# Substitutions in a minibinder against a DarT domain-containing protein

The target is a DarT domain-containing protein from Actinomycetes.

Target sequence: MFHVTSSSNRASILEHGLDWRRMGTAPGIAGSPAPEQEGCFLAPDEWTADWFVDMNNTGGPVDVWVVEGVDPADLVTSGEGYDYFPGVIPADRLRLVRADVPPVDDRAF

Starting minibinder: QARDYSKFELAAVERLIAILERLVERLERSPTAEITFGGGLSIRVPRSQESAVRRELRALYREEKRLRAQ

Modelled complex:
Amino acid sequence: MFHVTSSSNRASILEHGLDWRRMGTAPGIAGSPAPEQEGCFLAPDEWTADWFVDMNNTGGPVDVWVVEGVDPADLVTSGEGYDYFPGVIPADRLRLVRADVPPVDDRAF
Amino acid sequence: QARDYSKFELAAVERLIAILERLVERLERSPTAEITFGGGLSIRVPRSQESAVRRELRALYREEKRLRAQ
Repeated sequence: MFHVTSSSNRASILEHGLDWRRMGTAPGIAGSPAPEQEGCFLAPDEWTADWFVDMNNTGGPVDVWVVEGVDPADLVTSGEGYDYFPGVIPADRLRLVRADVPPVDDRAF
Repeated sequence: QARDYSKFELAAVERLIAILERLVERLERSPTAEITFGGGLSIRVPRSQESAVRRELRALYREEKRLRAQ
């Protein structure tokens, strides 16, 4: 599974894992915005992760993480159409596979 | 000009449809629609991009129909 997030979260993720309370959405924002669901969204495959990378119009780069050891049965499907894990995923289950991927275009559509 | 969705499985197509339908719904009430995904990603769409979002939705609906007919 994959997680796509602002590159500003890299240091926090390396130290604390995927902890939605510590993760912001925009460049230079520490901490989490008020997300629709309390947890970390997970993409099931590389194509879905690439879709989220392409949708980045936050003005800053994103990182892509491979997430291991999460049972799909533990995921919750949000009303917004994505799956999320409603807890912290430890750093030892994470691998950074793409770093500092720039936004595609500030006119994303 | 819509993206090519032919690599996506049916479940993924259905999830992308839900995301984009939610954005269009929010654009009915606000000049900017936003979804904040848990763990540090937001998608923001201004009303000026509504026609582009609907173009993506039409492509996704076509792919959904194709996959369901298999």

All structures and binding outcomes here are computed predictions, not assay measurements.

## I19Y

True or false: I19Y strengthens predicted binding over the starting design.

True, predicted binding improves, and this mutant becomes the incumbent, the design to beat. In the binder's first helix, I19 packs against target W51 and F52. Tyrosine keeps W51, gives up F52 and gains a backbone hydrogen bond with target E80. That bond may help, though contacts also shift elsewhere.

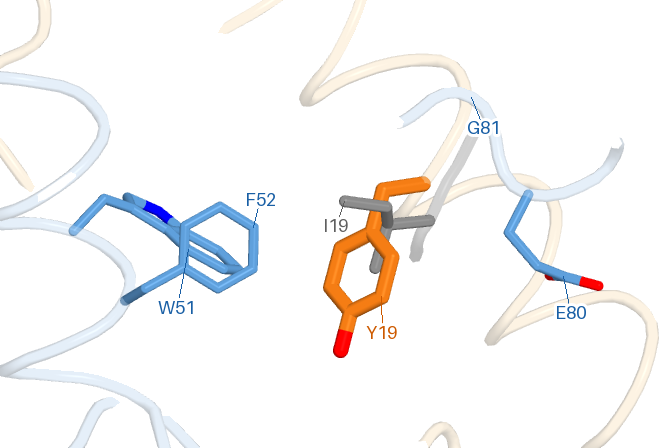
I19Y beside target W51, F52 and E80, with the old side chain gray, the new one orange and target residues blue. Each close-up shows one of several predicted models, with close polar atoms joined by dashes; some don't hold up in repeat predictions, and the text doesn't count them.

## A12S, L16P and R22A

Is the binder predicted to bind better with A12S, L16P and R22A?

No, far worse, so the incumbent stays. All three lie in the first helix. S12 adds a hydrogen bond to target D45, and P16 touches target W51 as leucine did. Alanine, however, cannot keep R22's salt bridge to target E80. That loss is a plausible cause, but it is not tested alone.

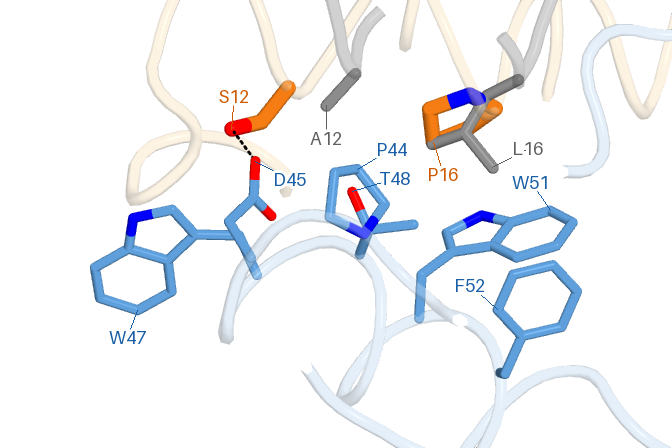
A12S and L16P with target D45, W47 and W51.

## E34N, G40H and A52Y

Will the target be bound less tightly in the model after E34N, G40H and A52Y?

Yes, much less tightly, and the mutant is dropped. No reliable complex emerges. Binder E34 and A52 only graze the target, whereas G40, in the loop between the binder's strands, hydrogen-bonds through its backbone to target T5 and S6. Histidine may crowd that turn, although the other substitutions could contribute.

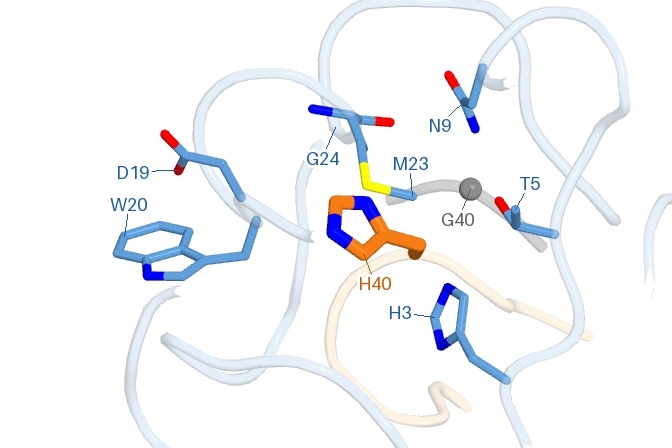
G40H near target H3, T5 and N9.

## E9D, F37I and S42T

Which direction does predicted affinity move with E9D, F37I and S42T?

Sharply downward, leaving the incumbent in place. The model finds no dependable binding arrangement. In the incumbent, F37 packs against target F41, F52 and Y82, while S42 makes backbone hydrogen bonds to target N57 and T58. Branched replacements might fit these strand positions poorly, and E9D retains a negative charge where glutamate sat near target D45.

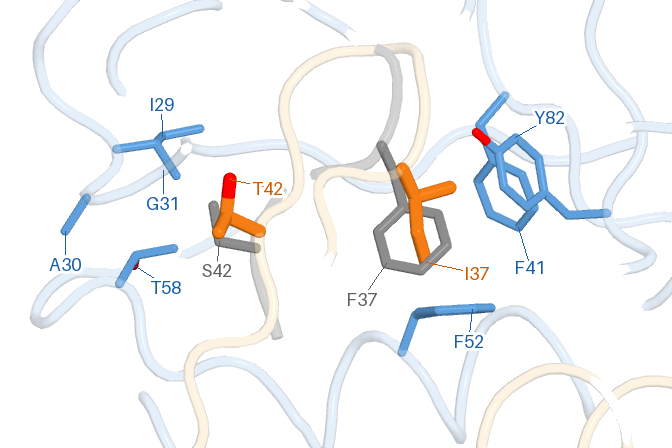
S42T and F37I with target F41, F52, T58 and Y82.

## A12T and Y19F

Could A12T and Y19F boost predicted binding?

No, they likely reduce it, and neither is kept. T12 packs against target T48, which alanine only brushed. F19 retains tyrosine's contacts and adds packing on target F52, E80 and Y82. Binder L41 loses touch with target T5 and N56, but the contacts offer no clear explanation for the decline.

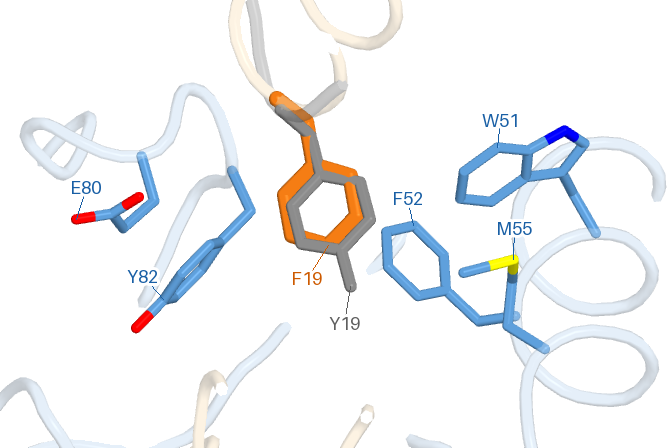
Y19F among target W51, F52, E80 and Y82.

## F37M

True or false: F37M strengthens predicted binding.

False; predicted binding weakens, so F37 stays. Methionine in this first-strand position still meets target F41 and F52 but loses Y82. Because this substitution comes alone, it suggests that the target's aromatic cluster prefers a flat, rigid ring to a flexible chain, even a hydrophobic one.

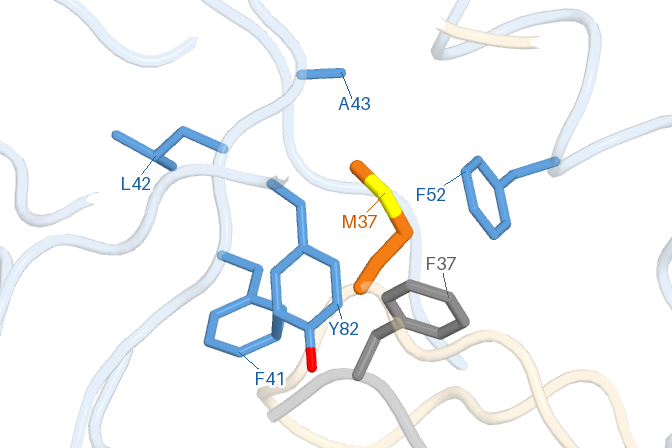
F37M with target F41, F52 and Y82.

## L20F and A52H

Is the binder predicted to bind better with L20F and A52H?

No, far worse, and both are discarded. The mutant has no trustworthy placement on the target. L20, in the first helix, packs against target W51 and F109, while A52, in the second, skims target A108 and F109. Either larger side chain might overfill the space near F109.

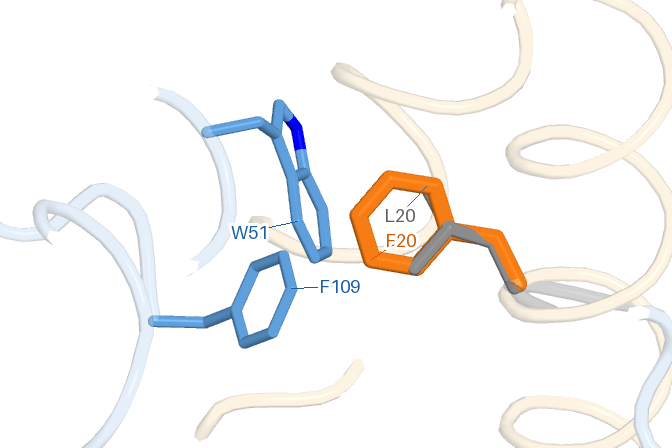
L20F laid onto the earlier design's pose, beside target W51 and F109.

## R15T, I35K and I43Y

Will the target be bound less tightly in the model after R15T, I35K and I43Y?

Yes, far less tightly; the incumbent stands. No convincing complex forms. Threonine cannot reproduce R15's salt bridge to target D83. Lysine puts a charge where I35 packs against target E36 and E80. Tyrosine enlarges second-strand I43, which nestles against target W51, F52, M55 and N56. Any of these could be responsible.

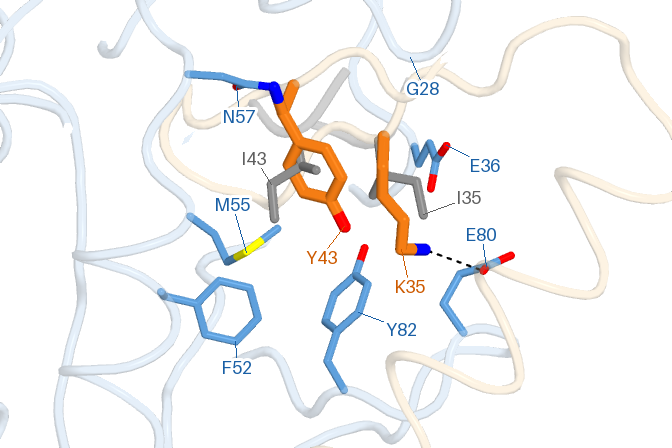
I43Y and I35K with target E36, F52, M55 and E80.

## F37L, G40Q and L41I

Which direction does predicted affinity move with F37L, G40Q and L41I?

Steeply downward, so none carries forward. The binder shifts position. L37 trades target F41 and Y82 for W51, keeping F52. Q40 touches target H3 but lacks glycine's backhone bonds to T5 and S6. I41 keeps target F52 while losing V4, T5 and N56. The strands and their connecting loop appear to depend on precise side-chain shapes.

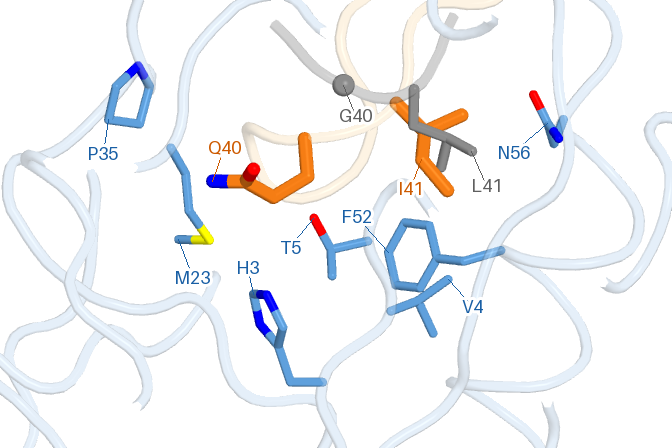
G40Q and L41I near target H3, V4, T5 and F52, with the old binder laid onto the new pose.

## A18V, V45M and E56D

Could A18V, V45M and E56D boost predicted binding?

No, they likely reduce it greatly, and the incumbent remains. V18, like alanine, hardly reaches the target. M45 preserves valine's contact with target F109, and the shorter D56, in the second helix, keeps F109 but loses A108. Binder R15 switches its salt bridge from target D83 to D45. These modest changes do not readily explain so large a drop.

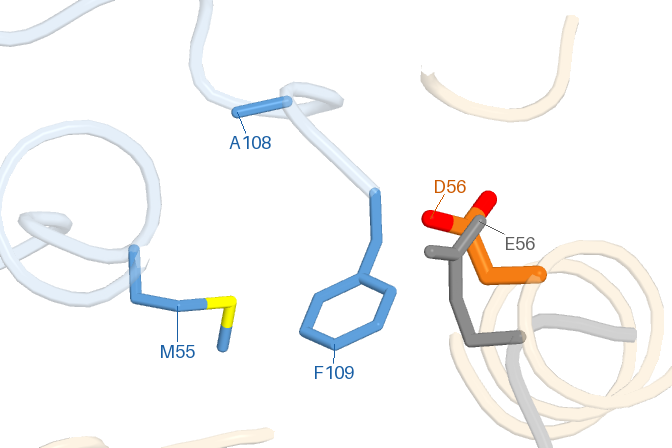
E56D beside target M55, A108 and F109.

## A12Y, G39M and I43Q

True or false: A12Y, G39M and I43Q strengthen predicted binding.

False; predicted binding is much weaker, and the mutant is set aside. Its docking is too uncertain to read. Tyrosine adds bulk near target D45 and T48, and methionine replaces a loop glycine whose backbone bonds to target T25. Glutamine brings a polar amide where I43 meets target W51, F52 and M55, plausibly a poor match for those hydrophobic side chains.

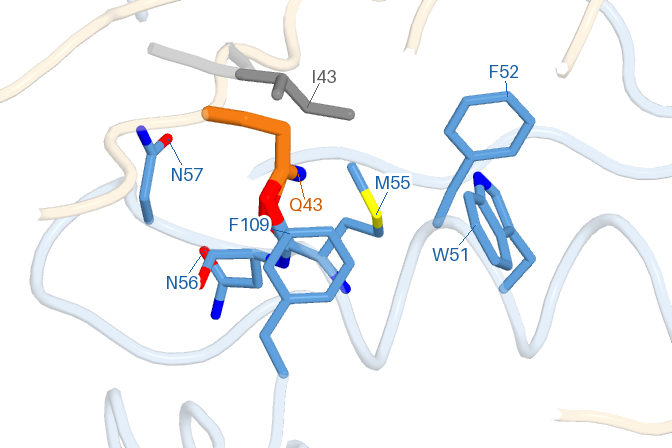
I43Q with target W51, F52, M55 and N56.

## Y19S and I35V

Is the binder predicted to bind better with Y19S and I35V?

No, far worse, so the incumbent is unchanged. The model cannot place this mutant with confidence. Both substitutions shrink side chains: Y19 lies against target W51, and I35 against target E36 and E80. Lost packing is a reasonable explanation, though their separate effects are unknown.

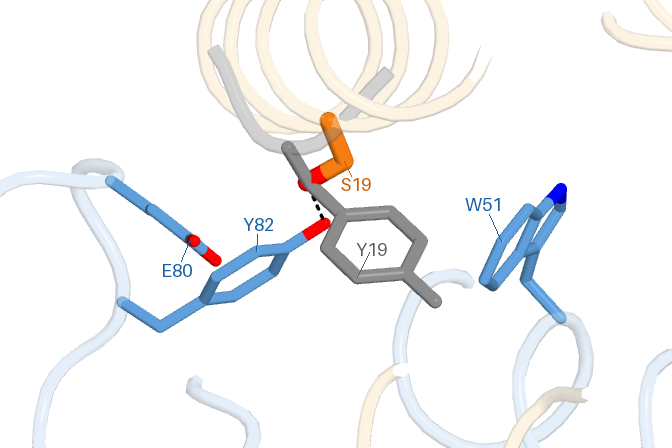
Y19S near target W51, E80 and Y82.

## L16F, T36E and F37L

Will the target be bound less tightly in the model after L16F, T36E and F37L?

Yes, much less tightly, and all three are rejected. The binder moves on the target. F16 adds target T48 to leucine's W51 contact. The glutamate replacing T36 packs against the target's own E36, where like charges may repel. L37 loses target Y82, as methionine did, again hinting that the ring matters.

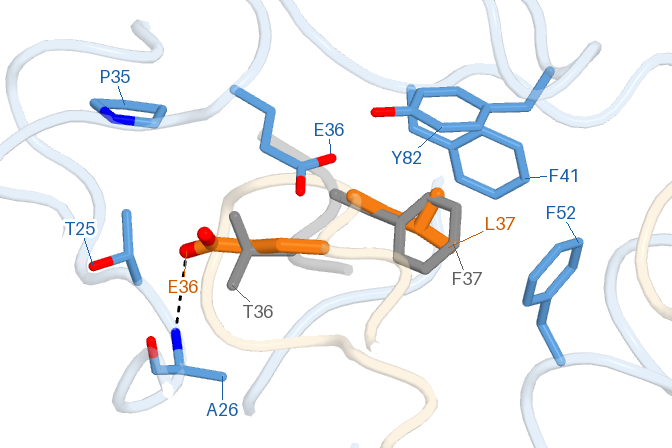
T36E and F37L with target E36, F41, F52 and Y82.

## E9P and G39D

Which direction does predicted affinity move with E9P and G39D?

Upward, making this mutant the incumbent. In the loop before the first helix, proline removes a negative charge near target D45 and packs against target W47. D39 exchanges glycine's backbone bond with target T25 for one to target N9, and packs against target N9 and M23. Relieved repulsion and a better-seated loop could each contribute.

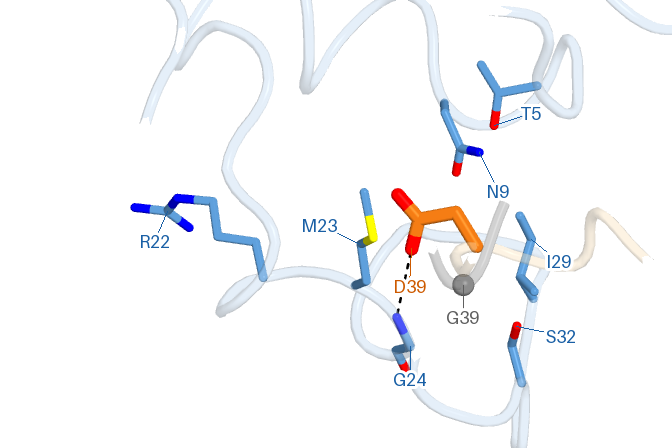
G39D with target N9, M23 and G24.

## A12S, L16P and Y19I

Could A12S, L16P and Y19I boost predicted binding?

Yes, they likely do, and this mutant takes over as incumbent. S12 hydrogen-bonds to target D45, which alanine scarcely touched, and P16 maintains the contact with target W51. Y19 now lies against target T48, F52 and Y82; the restored isoleucine meets W51, F52 and G81 instead.

A12S and L16P fared badly alongside R22A, which casts suspicion on losing that arginine, although positions 9, 19 and 39 also differ here. A substitution's value may depend on its company.

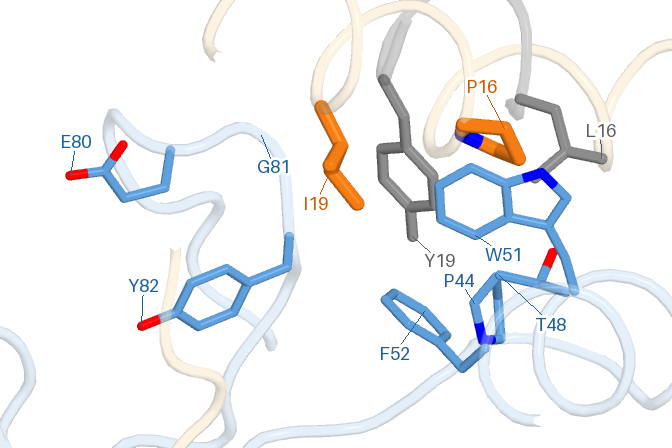
Y19I and L16P with target W51, F52, G81 and Y82.

## G40I, L41S and S42Y

True or false: G40I, L41S and S42Y strengthen predicted binding.

False; predicted binding falls sharply, and the incumbent holds. I40 touches target T5 but loses glycine's backbone bond with S6. The small, polar S41 gives up leucine's packing on target V4, F41, F52 and N56. Y42 loses serine's backbone bonds to target N57 and T58. Together they probably loosen the second strand's hold.

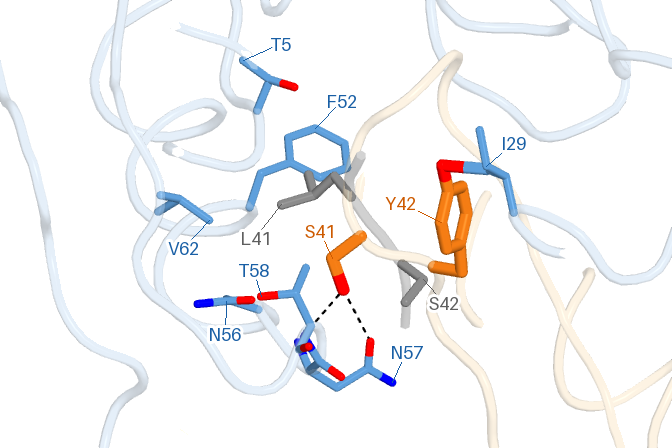
L41S and S42Y with target F52, N56, N57 and T58.

## What this target wants

The best design carries E9P, A12S, L16P and G39D, with I19 restored. It is predicted to bind far better than the start, through a confidently modelled interface.

Final minibinder: QARDYSKFPLASVERPIAILERLVERLERSPTAEITFGDGLSIRVPRSQESAVRRELRALYREEKRLRAQ

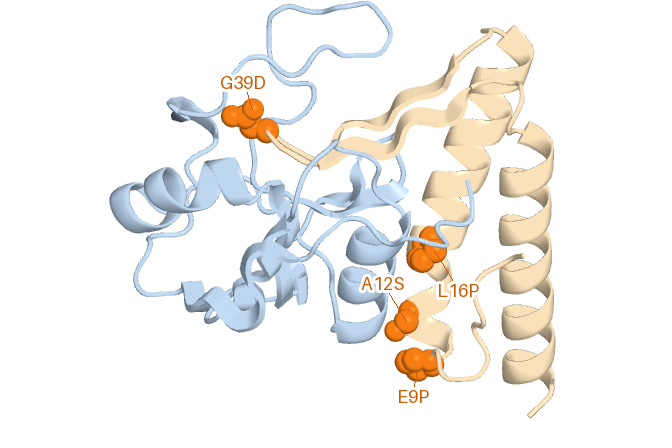
The final complex, with the target pale blue, the binder pale orange and side chains that differ from the start as orange spheres.

The predictions favor hydrophobic coverage of the target's aromatic residues. Binder F8 and P9 cover target W47; P16, I19, L20 and I43 meet target W51; and L20, V45 and V53 meet target F109. Position 19 accepts isoleucine or tyrosine, depending on context. Binder L41 packs against target F41 and F52, as does F37, which also reaches Y82 and outperforms methionine in a direct comparison.

Around this core, the models favor partners for the target's acids: binder R3 for D54, S12 for D45, R15 for D83, and R22 and R26 for E80. Binder D39 sits against target N9 and M23, while G40, S42 and R44 supply backbone hydrogen bonds to target S6, N57 and T58.

The predictions disfavor replacing binder F37 or G40, shrinking or adding polarity to the hydrophobic contacts, crowding target F109, removing the salt-bridging arginines, and placing acids beside target D45 or E36. Apart from the preference for F37, these cautions are inferred from mutants with several substitutions at once.